Side-chain replacements in a minibinder against an alveolate cyclin-dependent kinase regulatory subunit

The site on the cyclin-dependent kinases regulatory subunit from Alveolata posed a problem of mixed chemistry. Its strands presented aliphatic and aromatic side chains, while the adjoining loops carried histidines, prolines and charged groups, so a binder had to cover nonpolar surface while accommodating polar neighbors. All structures and outcomes described here were computational predictions, and none was measured experimentally.

Target sequence: MVHYPDEPVYSDKYEDDCFEYRHVLLTKLMTQEVKSLLQKRPKELLYESDWRNLGVQQSRGWQHYLLHKPEPHVLLFRRPLGTDPQTGKPPKHWKPPSDGRASVPVTAER

Starting sequence of the 73-residue binder: QSKEEIAKELIEEFEFEMEELLEEIGGIDEKTFAREMRVYAFLVDHRLKGFDEEFKEEVKEKLKERIKKFFKQ

In silico complex, binder last:
């Protein structure tokens, strides 16, 4: 049974050698809206405008990169390590990893 | 319901969810495992809101041990 918070809950950031990550727990109403937005999307991923319109409040450059189906109220975000939080731009020399982590389509432009 | 029963049920729930995820994606590497463990550690903190930190940490470590078996390295 999913245990929804009364307001969004934001995790601390964590990182690997290429990305920094964060996840956000959604309220029940936000989760229902996500399900509606993702209905029939081939990628099942939110654009930045989608999750900002939902009420997720975070700096720029975060990308919803994976729908976590077992716990659908959890949004998984990442951005290139060292991304400028005000512009959302990655460092000039950042390269996507070669080990498959970069295979998720990027939807952050919206 | 005792703390021990709460922990057991939560660990079994998350272990089952992780097993289903692994079957759906066809396997997992160490980095994916680490990411999933961070997600579930965060969920443990949320589900056990109001319990002390030592208990929450114990549950997270037990969960990590339980699902580590799926990723034979």
């Amino acid at each position: 049974m999913v245990h929804y918070p009364d307001e969004p809950v934001y995790s601390d950031k964590y990182e690997d050698d290429c990305f920094e990550y964060r996840h956000v727990l959604l309220t029940k109403l936000m989760t229902q809206e996500v399900k509606s937005l993702l209905q029939k999307r081939p990628k099942e991923l939110l654009y930045e405008s989608d999750w900002r319109n939902l009420g997720v409040q975070q700096s720029r450059g975060w990308q919803h990169y994976l729908l976590h189906k077992p716990e659908p109220h959890v949004l998984l975000f990442r951005r290139p390590l060292g991304t400028d939080p005000q512009t959302g731009k990655p460092p000039k020399h950042w390269k996507p990893p070669s080990d498959g982590r970069a295979s998720v389509p990027v939807t952050a432009e919206r | 319901q005792s703390k021990e029963e709460i922990a057991k049920e939560l660990i079994e729930e998350f272990e089952f969810e992780m097993e289903e995820l692994l079957e759906e994606i066809g396997g997992i590497d160490e980095k994916t495992f680490a990411r999933e463990m961070r997600v579930y550690a965060f969920l443990v903190d949320h589900r056990l809101k109001g319990f002390d930190e030592e208990f929450k940490e114990e549950v997270k470590e037990k969960l990590k041990e339980r699902i580590k078996k799926f990723f034979k390295q």

The binder met the target through its first two helices. Each design was made from, and compared with, the best sequence up to that point, termed the parent sequence.

Design 1. With L21W in helix 1, the binder was predicted to bind better. Leu21 had only grazed target Pro70, whereas Trp21 packed against it, and binder Leu43 gained contact with target Leu25. The broad indole probably covered the proline ring more fully. L21W was carried forward.

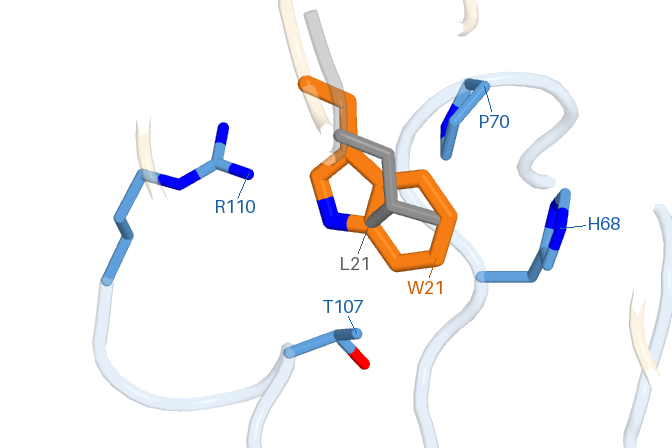
L21W beside target His68 and Pro70, with the old side chain in gray, the new one in orange and target residues in blue. The close-ups each come from a single predicted structure, whose polar contacts are dashed; the text counts only contacts that most of the models share.

Design 2. When W21L and R38S were introduced, the modelled complex was far weaker. The pair removed the tryptophan on target Pro70 and the helix 2 arginine that lay against target Tyr14. No reliable binding arrangement emerged, and the loss could not be apportioned between them. Both were discarded.

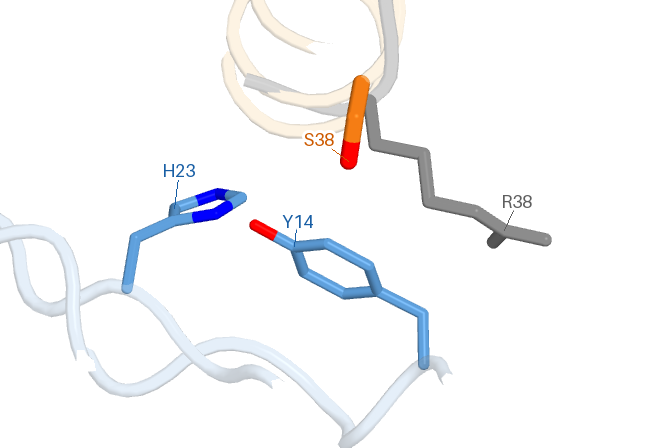
R38S near target Tyr14 and His23.

Design 3. Assessment of E24D in helix 1 suggested that it hurt predicted binding. Neither Glu24 nor Asp24 touched the target consistently, so the contacts offered no explanation. Aspartate's lower helix propensity may have contributed. Glu24 was retained.

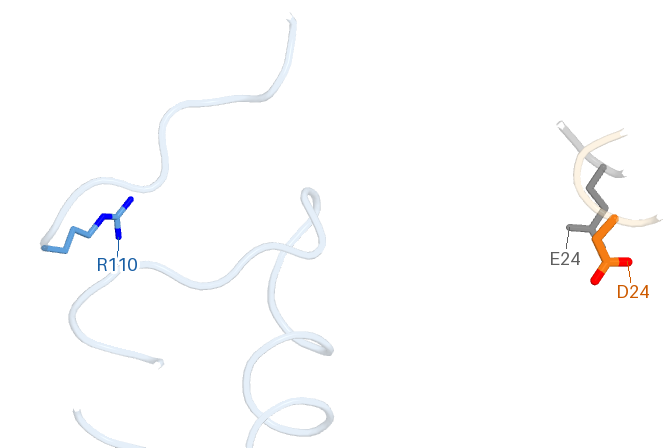
E24D shown with target Arg110.

Design 4. The Y40N variant was predicted to be a weaker binder than the parent sequence. Tyr40, in helix 2, had rested against target His68 and Glu71, whereas Asn40 made no lasting contact. Binder Glu17 also lost its packing on target Pro70 and Glu71. New contacts elsewhere apparently did not compensate for the missing ring, and Tyr40 was kept.

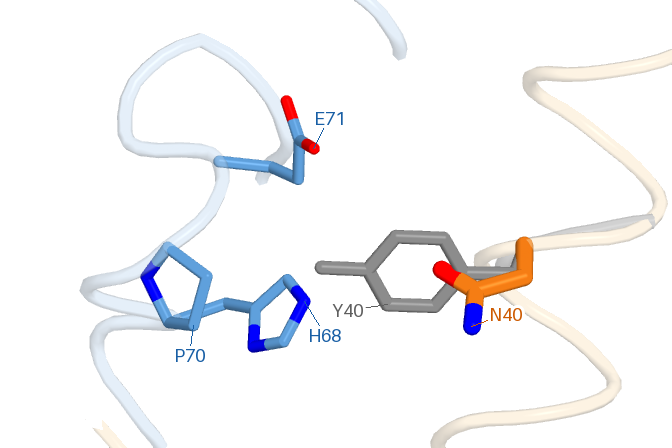
Y40N beside target His68, Pro70 and Glu71.

Design 5. Following E36Q in helix 2, computed binding was enhanced. Glu36 had hydrogen-bonded to target His68, while Gln36 only brushed Leu66, His68 and Leu76. Elsewhere, binder Trp21 gained packing on target His68, and binder Arg35 reached target Tyr14 and formed a salt bridge with Asp16. The benefit may have come from these contacts or from removing a charge beside two leucines. E36Q joined the parent sequence.

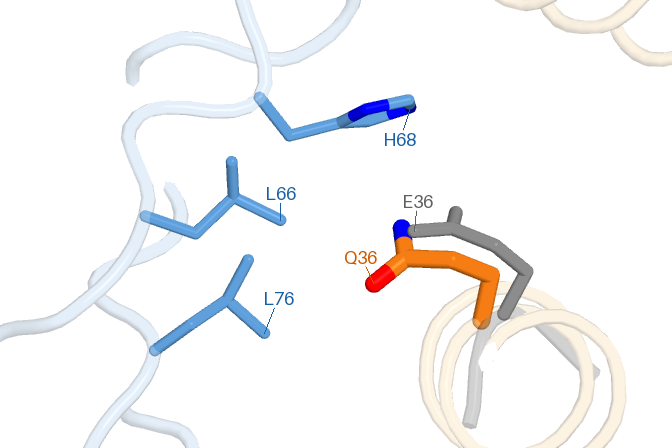
E36Q beside target Leu66, His68 and Leu76.

Design 6. F42R and L43A, placed together in helix 2, appeared strongly unfavorable to predicted binding. Phe42 had covered target Val9, Ser11, His23 and Leu25, and Leu43 had lain against Leu25 and Glu71. The variant could not be positioned with confidence. Adding a charge and removing bulk probably disrupted this largely nonpolar contact, although neither replacement was tested alone. Neither was kept.

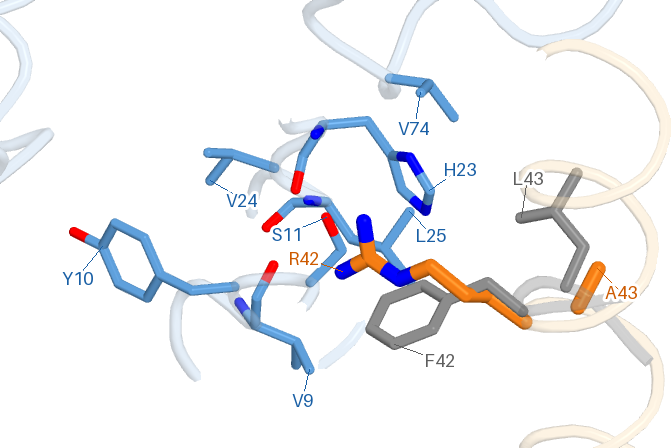
F42R and L43A laid onto the parent sequence's pose, near target Val9, Ser11, His23 and Leu25.

Design 7. As for Y40H, the binder ended up binding far worse in the prediction. In this parent sequence, Tyr40 hydrogen-bonded to target His68 and packed against His68 and Glu71, but His40 scarcely reached His68. A smaller aromatic ring seemed unable to span the gap, and tyrosine stayed.

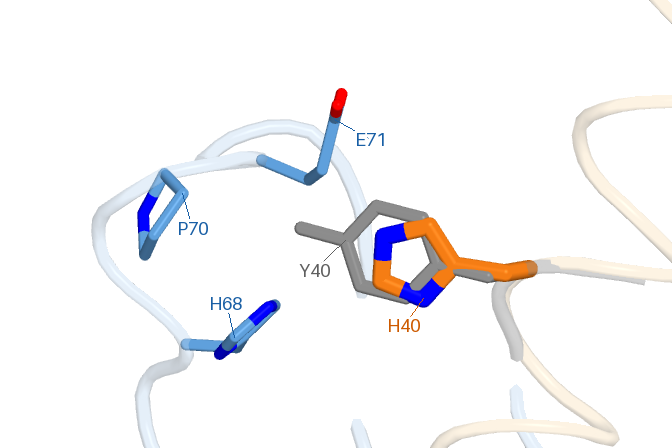
Y40H beside target His68, Pro70 and Glu71.

Design 8. When R47Y was introduced in helix 2, the modelled complex was about as tight as before. Arg47 had packed against and hydrogen-bonded to target His3. Tyr47 lay against Val2 and His3 and bonded to the backbone of Met1 and His3, while binder Leu43 lost contact with target Leu25. Gains and losses apparently balanced, and Arg47 was retained.

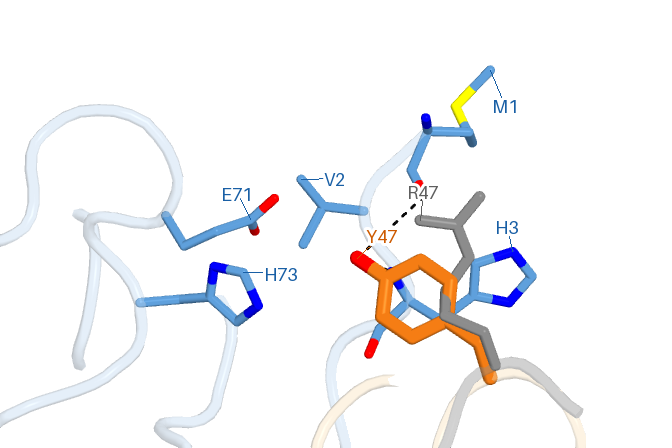
R47Y beside target Met1, Val2 and His3.

Design 9. Evaluation of E17I with R47H indicated substantial harm to predicted binding. In helix 1, Glu17 had touched target Pro70 and the like-charged Glu71, whereas Ile17 touched only Pro70. His47 still packed against target His3 but lacked arginine's hydrogen bond. Either loss might have outweighed the relief of repulsion and a new hydrogen bond from binder Tyr40 to target Glu71. The pair was dropped.

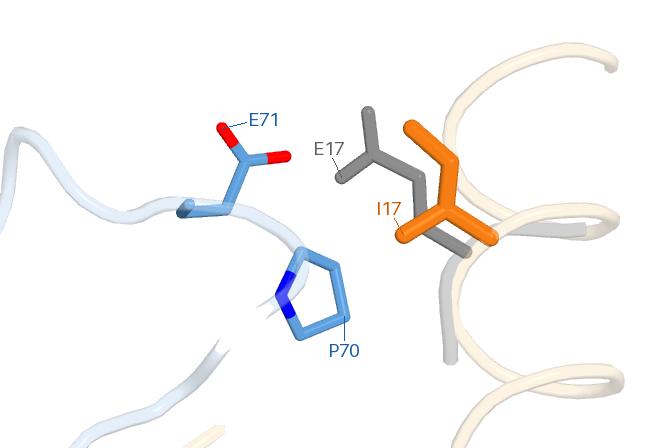
E17I beside target Pro70 and Glu71.

Design 10. The variant carrying R38W and F42H was computed to be a far weaker binder than the parent sequence, and no dependable pose was found. Arg38 had contacted target Tyr14, and Phe42 the patch around Val9 and Leu25. A smaller, polar ring plausibly suited that patch poorly, but the bulky tryptophan could also have interfered. Neither was adopted.

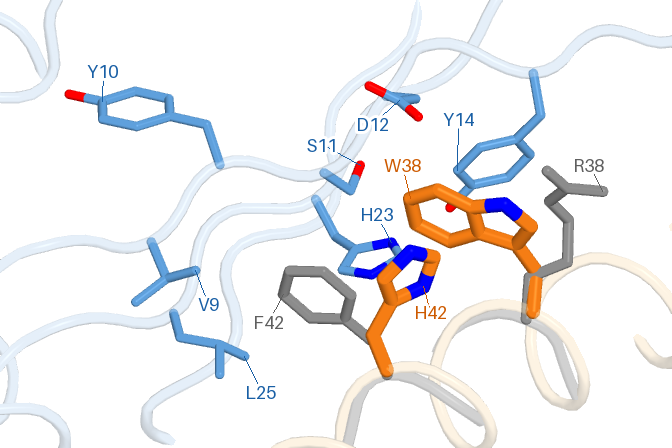
F42H and R38W laid onto the parent sequence's pose, near target Val9, Tyr14, His23 and Leu25.

Design 11. Following E17K and K31S, predicted binding was enhanced. Lys17 kept the packing on target Pro70 and Glu71, turned the repulsion with Glu71 into a salt bridge, and hydrogen-bonded to the Met1 backbone, which binder Glu13 released. In helix 2, Ser31 gave up lysine's salt bridge with target Asp17 and most contact with target Arg101, but removed a like charge beside that arginine. Either charge change could have helped, and both were carried forward.

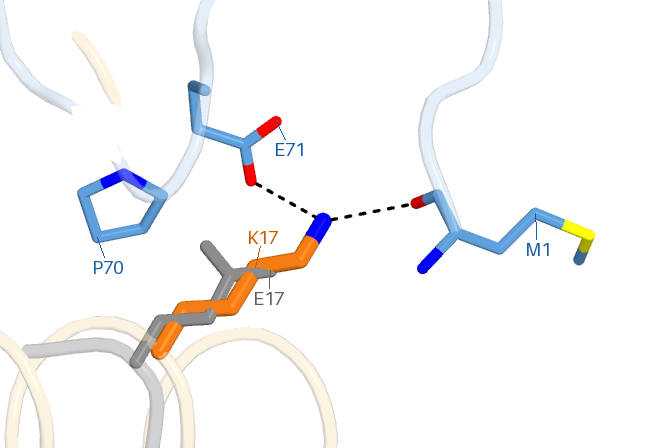
E17K beside target Met1, Pro70 and Glu71.

Design 12. L43V, when placed in the parent sequence, seemed highly unfavorable to modelled binding. Leu43 had packed against target Leu25 and Glu71, whereas Val43 only skimmed these and Val74. Binder Lys17 also lost its bond to target Met1. Valine was probably too short to fill the space, and leucine remained.

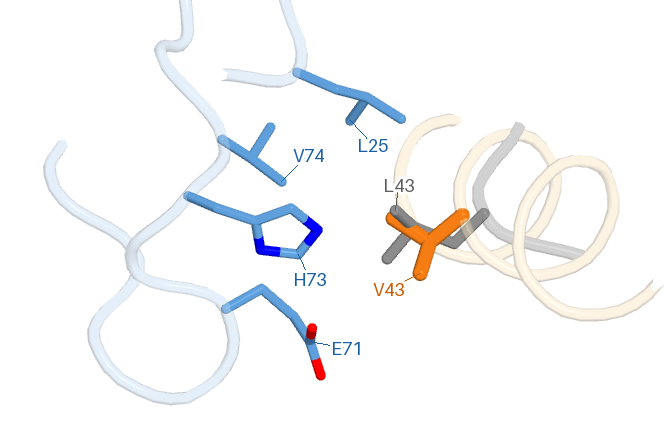
L43V beside target Leu25, Glu71 and Val74.

Design 13. With F14E in helix 1, the binder was expected to bind far worse. Binder Phe14 had made only slight contact with target Glu71, but Glu14 put a negative charge near it. Binder Lys17 lost its packing on Glu71 and switched its backbone bond from target Met1 to Pro70. Repulsion was a likely cause, perhaps with poorer packing inside the binder. Phe14 was kept.

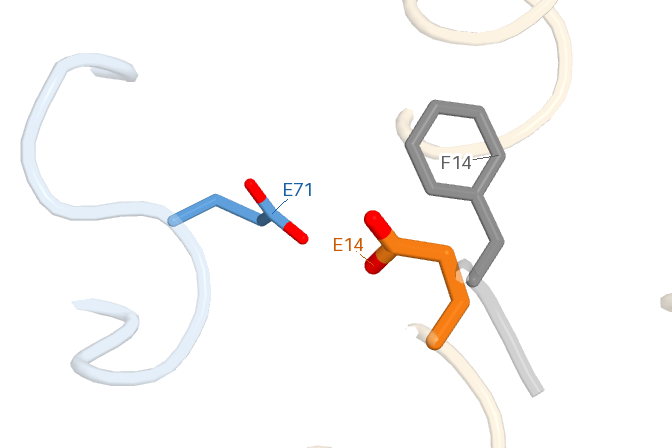
F14E beside target Glu71.

Design 14. When R38I was introduced, the predicted strength of the complex was essentially unchanged. Ile38 lay against target Tyr14 as Arg38 had, suggesting that this contact depended on hydrocarbon surface more than on charge. The parent sequence kept Arg38.

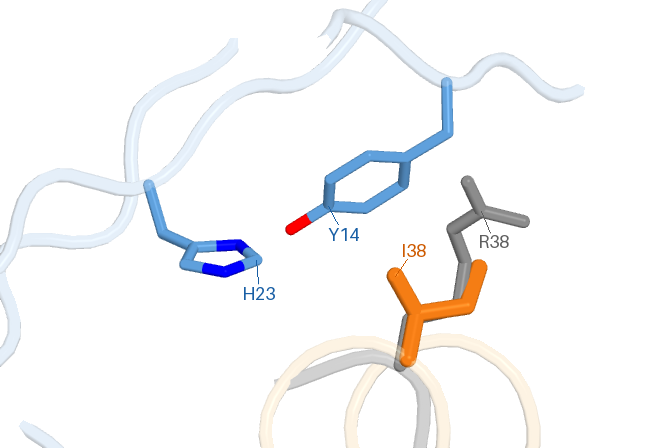
R38I near target Tyr14 and His23.

Design 15. Assessment of R35F in helix 2 pointed to a large loss of computed binding. Arg35 had packed against target Tyr14 and Tyr21, hydrogen-bonded to Tyr21 and formed a salt bridge with Asp16. Phe35 touched all three but could make neither polar interaction, which probably explained the loss despite added packing elsewhere. Arg35 was retained.

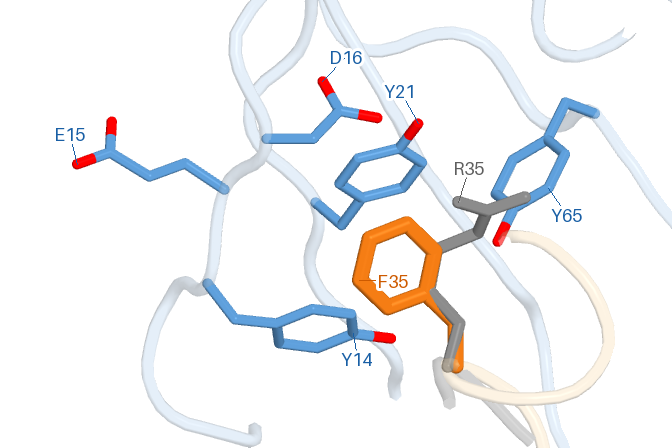
R35F beside target Tyr14, Asp16 and Tyr21.

Design 16. The variant with S31N and R38H was a weaker predicted binder than the parent sequence. Asn31, like serine, hardly met target Arg101, and His38 preserved the packing on target Tyr14. Binder Lys17 lost its bond to target Met1, while binder Tyr40 gained one to target Glu71. These contacts did not clearly explain the decline, and both replacements were set aside.

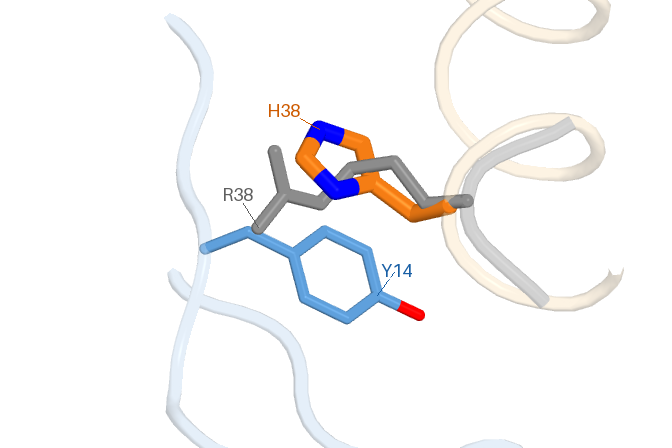
R38H beside target Tyr14.

Design 17. Following Q36H and L43K, modelled binding was greatly reduced. Gln36, which hydrogen-bonded to target His68 in this parent sequence, gave way to a histidine lying against Glu71. Lys43 kept contact with target Leu25, bonded to His73 and paired with Glu71. The binder shifted, its Lys17 losing the Glu71 salt bridge and its Trp21 leaving His68. The lysines may have competed for one carboxylate, although His36 could also have driven the shift. Both replacements were discarded.

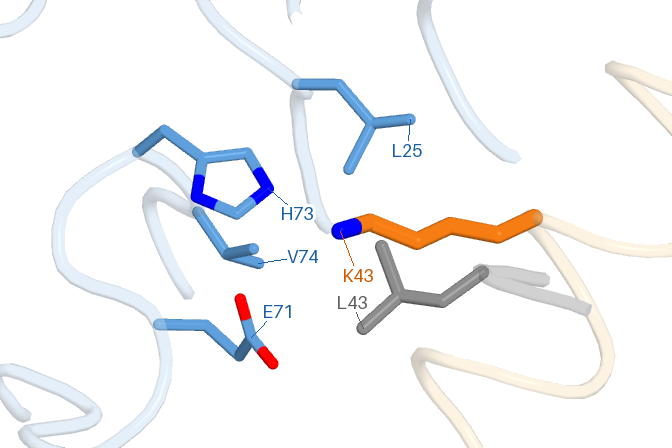
L43K beside target Leu25, Glu71 and His73.

Design 18. R47Y, placed this time in the parent sequence containing Lys17 and Ser31, seemed inconsequential for predicted binding. Tyr47 exchanged arginine's hydrogen bond to target His3 for bonds to the His3 backbone and His73, and packed against Val2 and His3. Binder Lys17 lost its Met1 bond and Glu71 packing, possibly offsetting the gains. Arg47 stayed.

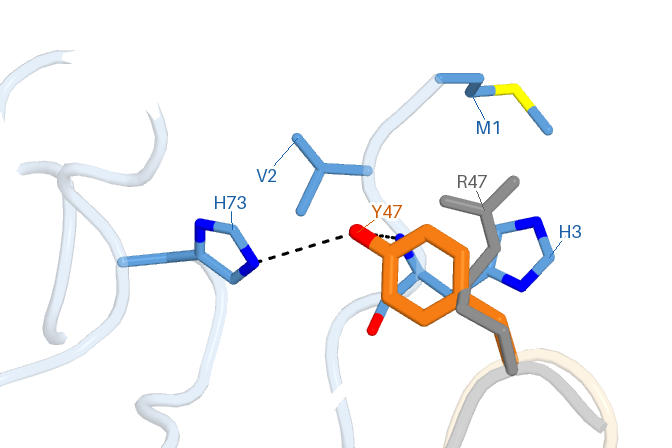
R47Y beside target Val2, His3 and His73.

Design 19. As for R38K with L43R, the binder ended up with far worse predicted binding. Lys38 maintained the contact with target Tyr14. Arg43 still touched target Leu25 and formed a salt bridge with Glu71, while binder Lys17 lost its Met1 bond. Placing a charge against Leu25 plausibly cost more than the ion pair returned, although the two replacements were not separated. Neither was kept.

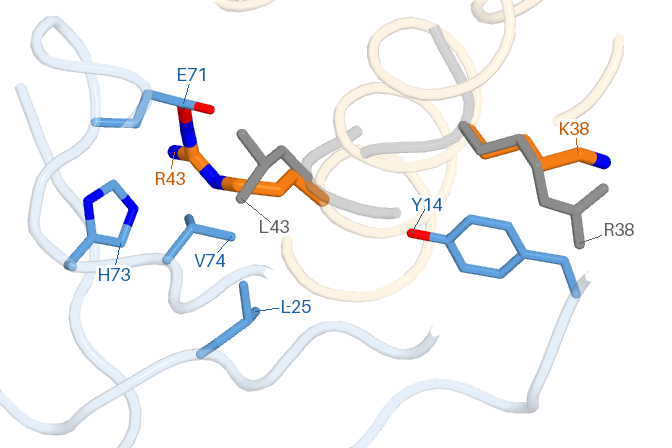
L43R and R38K near target Tyr14, Leu25 and Glu71.

The best sequence overall was design 11, which carried L21W, E36Q, E17K and K31S. Its interface was modelled with confidence, and it was predicted to bind far better than the starting sequence.

Final sequence: QSKEEIAKELIEEFEFKMEEWLEEIGGIDESTFARQMRVYAFLVDHRLKGFDEEFKEEVKEKLKERIKKFFKQ

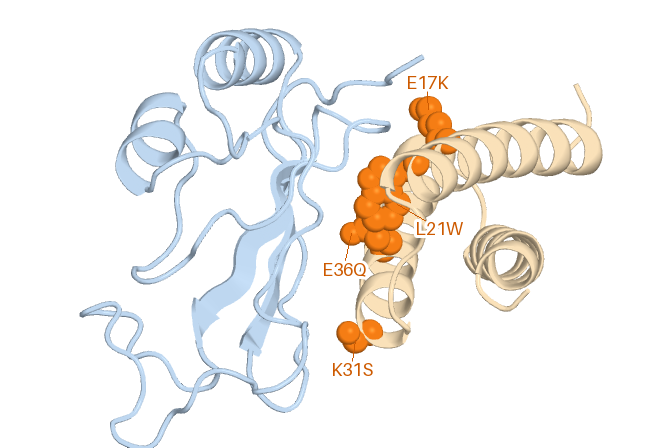
The whole final complex, with the target in pale blue, the binder in pale orange and side chains that differ from the start as orange spheres.

The predictions favored a nonpolar center on binder helix 2, with Phe42 over target Val9, His23 and Leu25, and Leu43 against Leu25. Around it, they favored large aromatics, Trp21 and Tyr40, on the target loop from His68 to Glu71, neutral Gln36 beside His68, and Arg35 paired with target Asp16 and Tyr21. Lys17 opposite target Glu71 was favored in combination with Ser31. Binder Val39 and His46 also contacted the target but were never varied. Position 38 accepted arginine or isoleucine, and position 47 accepted arginine or tyrosine, both of which hydrogen-bonded to target His3. The predictions disfavored shorter side chains at 40 and 43, an added acid near target Glu71, phenylalanine at 35, aspartate at 24, and every paired replacement that put a polar or charged residue at 42 or 43, even when it made a new salt bridge.